Target, a TIGR02453 family protein: MLTNSTFEYLDLLKKNNNRDWFTDNKKRFEVENKNAKNFFTEVLADLEKIDSIERMQVFRIYRDVRFSKDKTPYKTHFSVGFTRTKPLLRGGMYLHIEDGGSFVGGGFWEPNNEDLYRIRKELELDASDLKELLNDEKFKFYFKNGLEGEELKTAPKNFDKNHPDIHLIRKKQFLLTRQFSNKEVLAPQFKEEVIATFAAMRPFFDYMSDVLTTDLNGESLY

Starting binder, a 65-residue minibinder: RRSIKDVDSSDALDDVLESLNKSSGSSDISDISFSSVVSAFRREYKDFSSGLALILYFEYRMFVR

Co-folded model of the target and the binder:
Amino acid sequence: MLTNSTFEYLDLLKKNNNRDWFTDNKKRFEVENKNAKNFFTEVLADLEKIDSIERMQVFRIYRDVRFSKDKTPYKTHFSVGFTRTKPLLRGGMYLHIEDGGSFVGGGFWEPNNEDLYRIRKELELDASDLKELLNDEKFKFYFKNGLEGEELKTAPKNFDKNHPDIHLIRKKQFLLTRQFSNKEVLAPQFKEEVIATFAAMRPFFDYMSDVLTTDLNGESLY
Amino acid sequence: RRSIKDVDSSDALDDVLESLNKSSGSSDISDISFSSVVSAFRREYKDFSSGLALILYFEYRMFVR
Repeated sequence: MLTNSTFEYLDLLKKNNNRDWFTDNKKRFEVENKNAKNFFTEVLADLEKIDSIERMQVFRIYRDVRFSKDKTPYKTHFSVGFTRTKPLLRGGMYLHIEDGGSFVGGGFWEPNNEDLYRIRKELELDASDLKELLNDEKFKFYFKNGLEGEELKTAPKNFDKNHPDIHLIRKKQFLLTRQFSNKEVLAPQFKEEVIATFAAMRPFFDYMSDVLTTDLNGESLY
Repeated sequence: RRSIKDVDSSDALDDVLESLNKSSGSSDISDISFSSVVSAFRREYKDFSSGLALILYFEYRMFVR
């Protein structure tokens, strides 16, 4: 369970983001990092009751500053990623714990050209199943911003710019997010709310998994 | 090509960023886009997915602008 000591540590790290302070407080980092990893392992255990997960990745506190103007050496968050079991299940899930900035994310960032073409052809033929799941009241309750992500500025090559669902066809990124306040993270039901949020992604994950594992005739590739 | 299942994602990201830095003639490393990072991952790892790309996008948002 995440506690106020988790946010107290992350706040101190933000205010003292340098190697000397981190080294002097290394034991506190080790306690909080282990606690976060234990919590993420509990999330995995509950998630595996409702999904098939092939990979869990807990991210390290060390920042790679080689390609950043911000040279602070440490992240000010704890985070974990989960990927669904390929080839039949697709999609990524992410949990981010940060003082004033915690969130759950999920979806697909810029599928490759082959997959994106398959998605666009599906939407060209019939976008109604996707539109129905996005308009479901439970889905909208969990994802206040709906389906997020960038889209092309113009119609993709060989697609009609006047197609009624052209804005869906133009999408490049298919992202879902839910923000959590510090109070919500510290509540006894937080783990259950995280799992409920991932479960609320399932209509979208299953839609995309079906599209990405079938050909244009709807027959399985596997 | 290697499988990303065999490596820690942070270590794989370190390798990809190092590869992009070596192939760039520019001293302005802020020009490396997340699209370039994903493209490099796809070249290096046979099982790199858009689901994993989403995870990395959220974790390493410094490339999104």

The site was a sheet bordered by loops. The binder's third helix lay across the sheet, against target Tyr94, Phe103 and several glycines. Its first helix ran from target Arg55 and Gln57 along a largely basic loop carrying Arg60, Arg66 and Phe67, while its second helix met target Trp109 on another loop. All structures and changes in binding described here were computed, not measured.

## Step 1: S10D

S10D replaced a first-helix serine that rested against target Arg60. Set against the starting design, the variant was predicted to bind better. Asp10 kept that contact, hydrogen-bonded to the Arg60 backbone and formed a salt bridge with target Lys75. A carboxylate probably suited these basic surroundings better than a neutral hydroxyl. S10D was carried forward as the baseline.

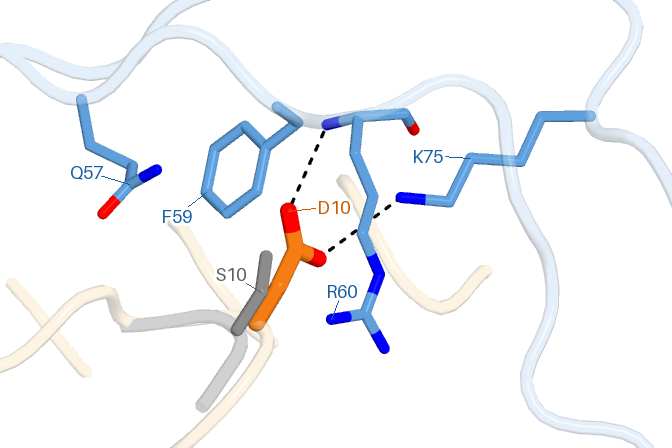
S10D near target Arg60 and Lys75, with the old side chain in gray, the new one in orange and target residues in blue. These views use one predicted model apiece and draw its polar contacts as dashes; the text goes by what most predictions agree on, which may be fewer bonds.

## Step 2: V38A

V38A shortened a second-helix valine that touched target Trp109. Neither the baseline nor the variant emerged as the better predicted binder, so Val38 stayed. Alanine still reached the tryptophan, suggesting that a small nonpolar side chain was enough here.

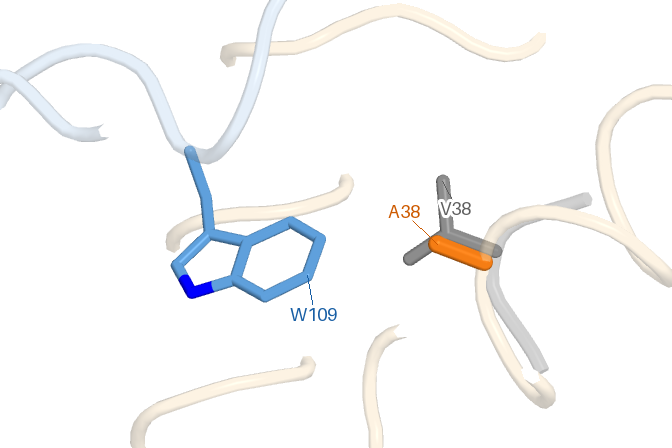
V38A beside target Trp109.

## Step 3: L54A

L54A trimmed a third-helix leucine lying on target Gly106, Gly107, Phe108 and Leu175. Modelled recognition of the target was about equal to the baseline's. Ala54 reached only Gly107 and Phe108, but binder Tyr57 and Phe58 picked up target Leu175, and Phe58 also met Gly106. These neighbors may have compensated for the lost bulk. Leu54 was retained.

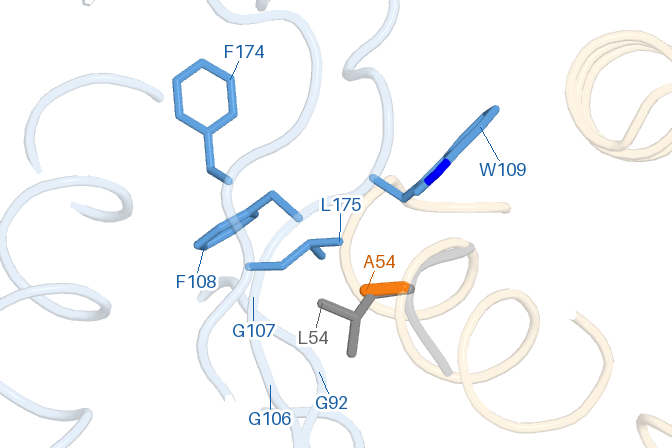
L54A among target Gly106, Gly107, Phe108 and Leu175.

## Step 4: N21K

N21K put lysine in place of a first-helix asparagine that leaned on target Phe67. Compared with the baseline, the variant showed essentially no change in computed affinity and was set aside. Lys21 made no lasting contact with the target, which suggested that the asparagine's contact had contributed little.

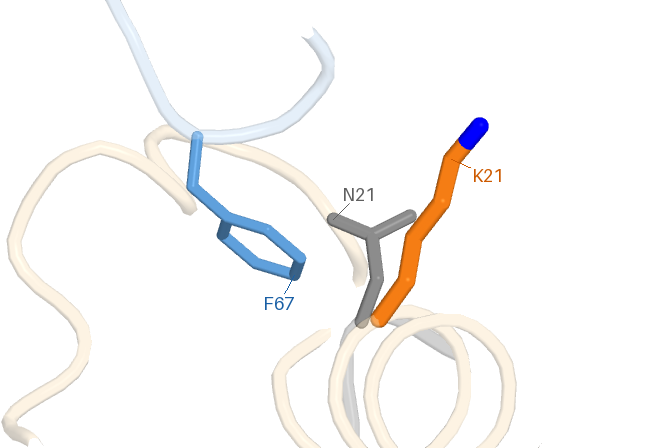
N21K near target Phe67.

## Step 5: I29N, F34N and F58H

Three mutations made hydrophobic residues more polar. I29N changed a loop residue touching target Phe67, F34N a second-helix ring on target Trp109, and F58H a third-helix ring on target Tyr94, Phe103, Gly105 and Thr177. The variant lost a great deal of predicted affinity, and the baseline stood.

The binder could not be placed reliably on the target, leaving no new contacts to interpret. Removing nonpolar surface from several patches at once was a plausible cause, but no single mutation could be blamed.

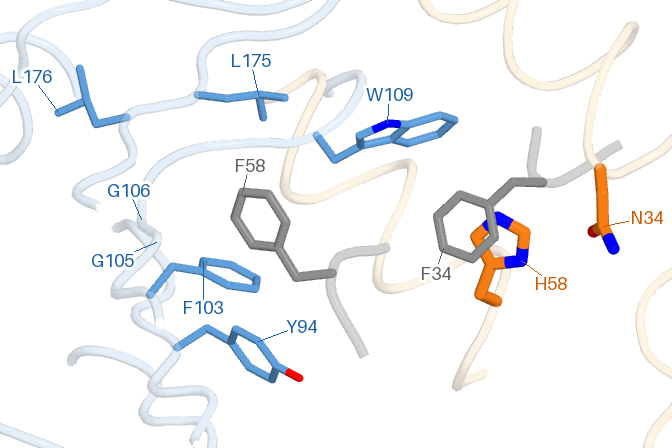
F58H and F34N, with the variant laid onto the baseline's pose, near target Tyr94, Phe103 and Trp109.

## Step 6: V7I

V7I enlarged a valine in the binder's opening loop, whose backbone hydrogen-bonded to target Arg55. In the prediction, the mutation appeared neutral, and it was not kept. Ile7 made the same bond, as might be expected of a contact formed by the main chain.

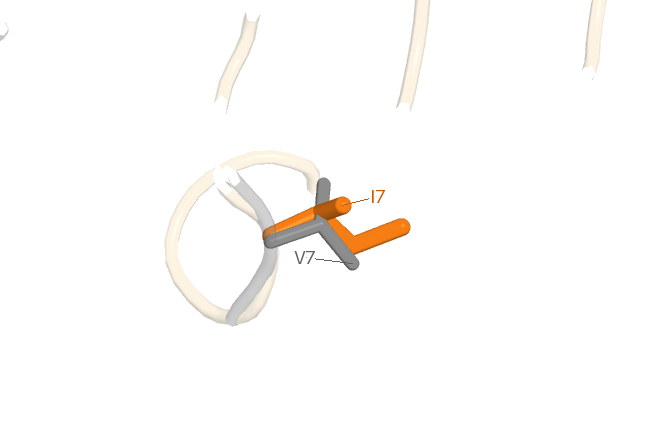
V7I, with no target residue close enough to be drawn.

## Step 7: D14L

D14L removed a first-helix aspartate that formed a salt bridge with target Arg60 and a backbone hydrogen bond to Arg66, but also pressed against the like-charged Asp64. Predicted binding was indistinguishable from the baseline's. Leu14 kept only the packing against Asp64, while binder Asp10 took up a salt bridge with target Arg60. That replacement and the relief of repulsion may have offset the losses. Asp14 stayed.

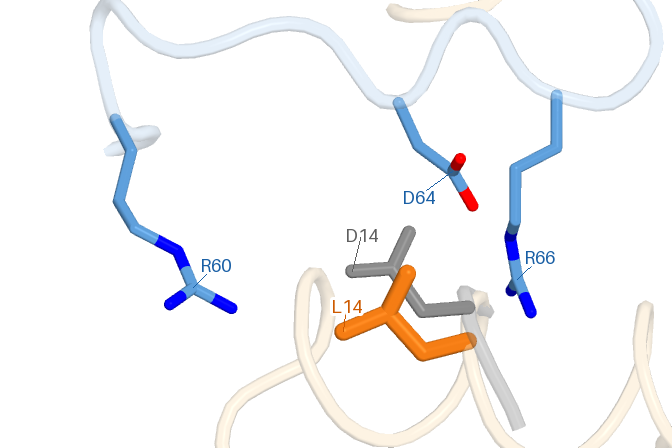
D14L with target Arg60, Asp64 and Arg66.

## Step 8: F34L

F34L exchanged the second-helix ring on target Trp109 for a branched aliphatic side chain. Of the two designs, the baseline was the better predicted binder, and it was retained. Leu34 still touched Trp109, and some packing was even added elsewhere, so the contacts alone did not explain the loss. A flat aromatic ring may fit against the indole better than leucine can.

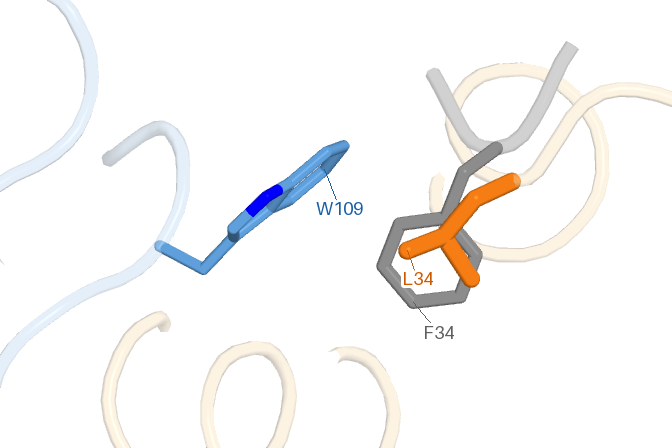
F34L beside target Trp109.

## Step 9: E18R

E18R reversed the charge of a first-helix glutamate that paired with target Arg66 and lay against Phe67. Computed recognition of the target roughly matched the baseline's. Arg18 gave up both interactions and placed a positive charge near Arg66. The salt bridge was probably worth little, perhaps because water screened these flexible side chains. Glu18 was kept.

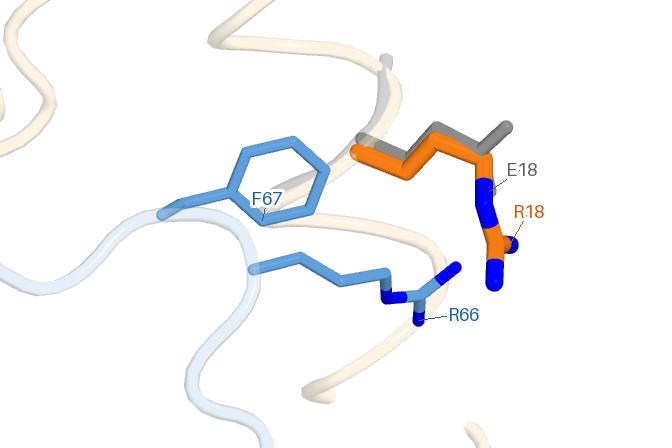
E18R near target Arg66 and Phe67.

## Step 10: S9L

S9L replaced a first-helix serine that hydrogen-bonded to target Arg55 and Gln57. The variant gained predicted affinity and became the baseline, now carrying S9L and S10D.

Leu9 lost the side-chain hydrogen bonds but kept the backbone bond to Gln57, and it packed against target Arg55, Gln57 and Phe59. Binder Asp10 also reached target Phe59, and binder Leu52 met target Arg55. Covering the ring and the nonpolar stems of the arginine and glutamine was probably worth more than the serine's polar contacts.

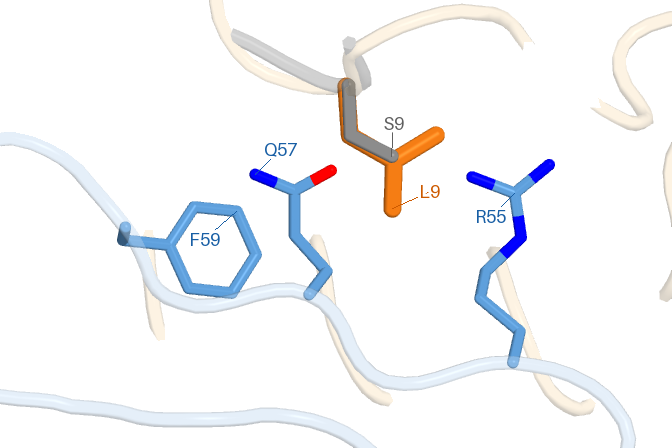
S9L with target Arg55, Gln57 and Phe59.

## Step 11: E59I

E59I removed a well-connected glutamate from the third helix. It had formed a salt bridge with target Lys75, hydrogen-bonded to His77, Ser79 and Tyr94, and rested on target Phe59. Relative to the baseline, the variant showed no appreciable change in expected affinity. Ile59 retained only the phenylalanine contact. The polar network may have done little more than repay the cost of stripping water from a carboxylate. Binder Glu59 remained.

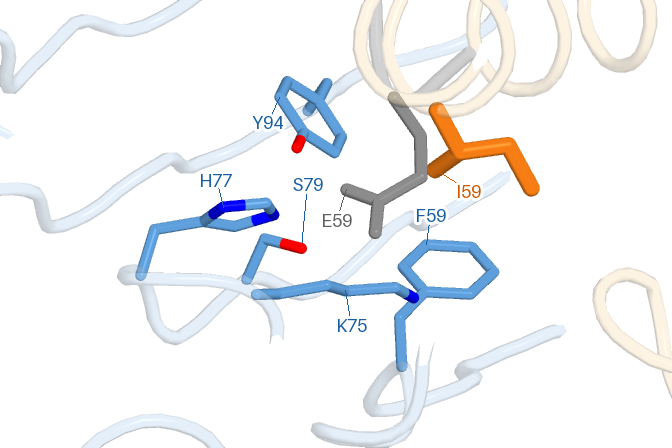
E59I among target Phe59, Lys75, His77, Ser79 and Tyr94.

## Step 12: N21I

N21I swapped the asparagine on target Phe67 for a branched hydrophobic residue. The mutation appeared to leave modelled binding unchanged and was not adopted. Ile21 touched the same ring and nothing new, so greater hydrophobicity seemed to offer little here.

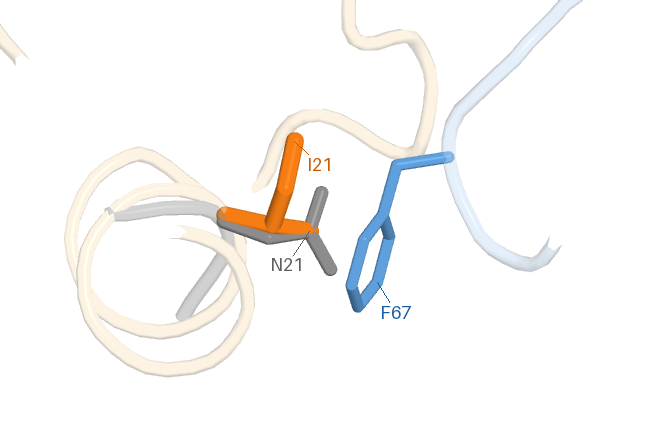
N21I beside target Phe67.

## Step 13: S49D, F58H and F63L

S49D changed a loop serine that only grazed target Lys86. In the third helix, F58H changed the ring on target Tyr94, Phe103, Gly105 and Thr177, and F63L replaced one that scarcely reached target Ser68. Set against the baseline, the variant's predicted binding was superior, and all three mutations were carried forward.

Asp49 formed a salt bridge with target Lys86. His58 kept a smaller footprint, on Tyr94 and Phe103, while Leu63 lay against target Lys75 and made a backbone hydrogen bond to Arg63. Elsewhere, binder Asp28 bonded to the backbone of target Lys69. The new polar contacts may have outweighed some lost packing, but no mutation was tested alone. The result did show that F58H, also present in step 5, could be tolerated in a different combination.

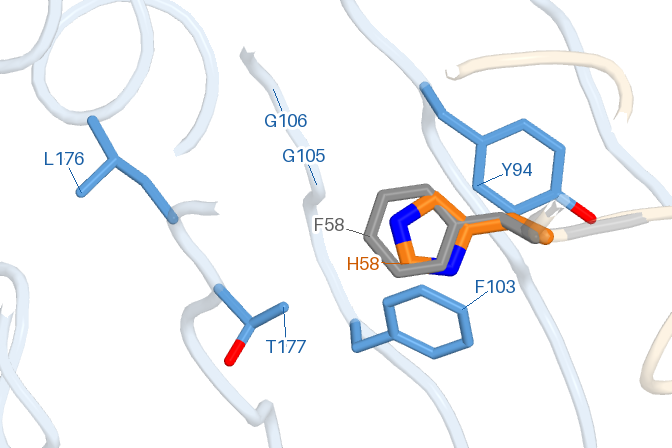
F58H near target Tyr94, Phe103, Gly105 and Thr177.

## Step 14: N21M

N21M put a long, flexible side chain where asparagine touched target Phe67. Neither design was predicted to bind better than the other, and Asn21 stayed. Met21 kept the same contact. Taken with the lysine and isoleucine variants, this suggested a position largely indifferent to side-chain chemistry.

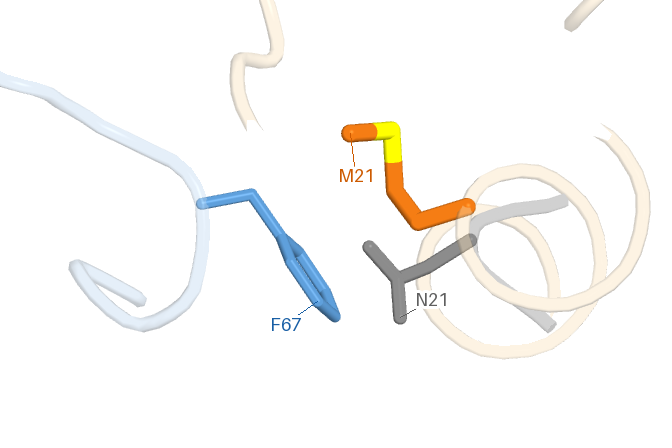
N21M beside target Phe67.

## Step 15: F34Y

F34Y added a hydroxyl to the second-helix ring on target Trp109. Predicted recognition of the target was on a par with the baseline's, so Phe34 was retained. Tyr34 still lay against the tryptophan. Since leucine had fared worse, and asparagine had been part of the much weaker variant in step 5, an aromatic ring was the likely preference here.

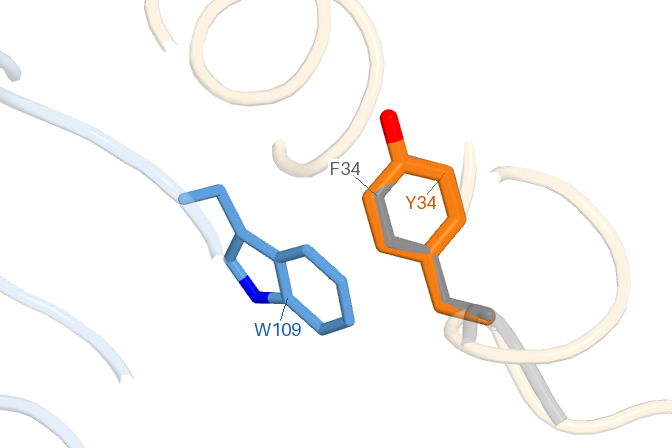
F34Y beside target Trp109.

## Step 16: D8N

D8N neutralized an aspartate in the binder's opening loop that hydrogen-bonded to target Gln57. The variant kept about the same computed affinity and was not taken forward. Asn8 only brushed Gln57, while binder Glu18 gained packing against target Arg66. The lost hydrogen bond had probably been a minor contributor.

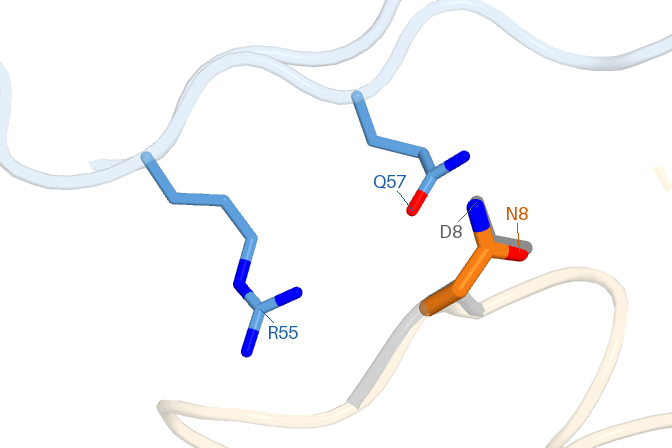
D8N near target Arg55 and Gln57.

## What the predictions favored

The best design came from step 13. It carried S9L, S10D, S49D, F58H and F63L, and was predicted to bind far better than the starting design.

Its sequence: RRSIKDVDLDDALDDVLESLNKSSGSSDISDISFSSVVSAFRREYKDFDSGLALILYHEYRMLVR

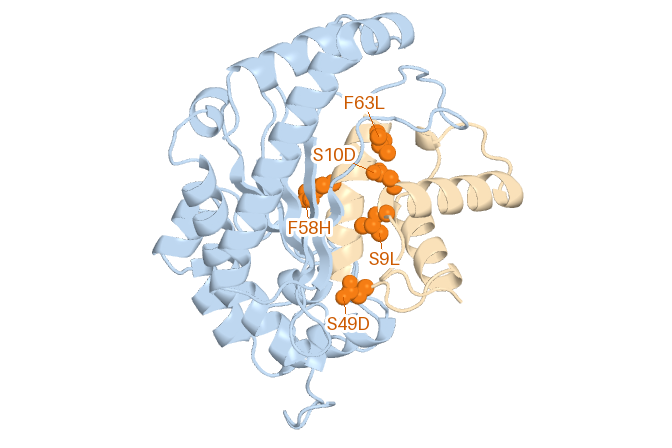
The whole final complex, with the target in pale blue, the binder in pale orange and the side chains that differ from the start as orange spheres.

The predictions most clearly favored three features in the binder: leucine at position 9 against target Arg55, Gln57 and Phe59, aspartate at position 10 beside target Arg60 and Lys75, and an aromatic ring at position 34 on target Trp109. They also favored binder Asp49 at target Lys86, binder His58 at target Tyr94 and Phe103, and binder Leu63 at target Lys75, though only as a set.

The third helix covered the sheet, with binder Ile55 and Met62 packing there and binder Ser50, Ala53 and Tyr57 holding target Trp109. These positions were never varied, so their importance rested on modelled contacts alone.

Binder positions 7, 8, 14, 18, 21, 38, 54 and 59 accepted the single mutations tried with little predicted effect, even when salt bridges or hydrogen bonds disappeared. The changes the predictions disfavored were giving up the ring at position 34 and making positions 29, 34 and 58 polar together.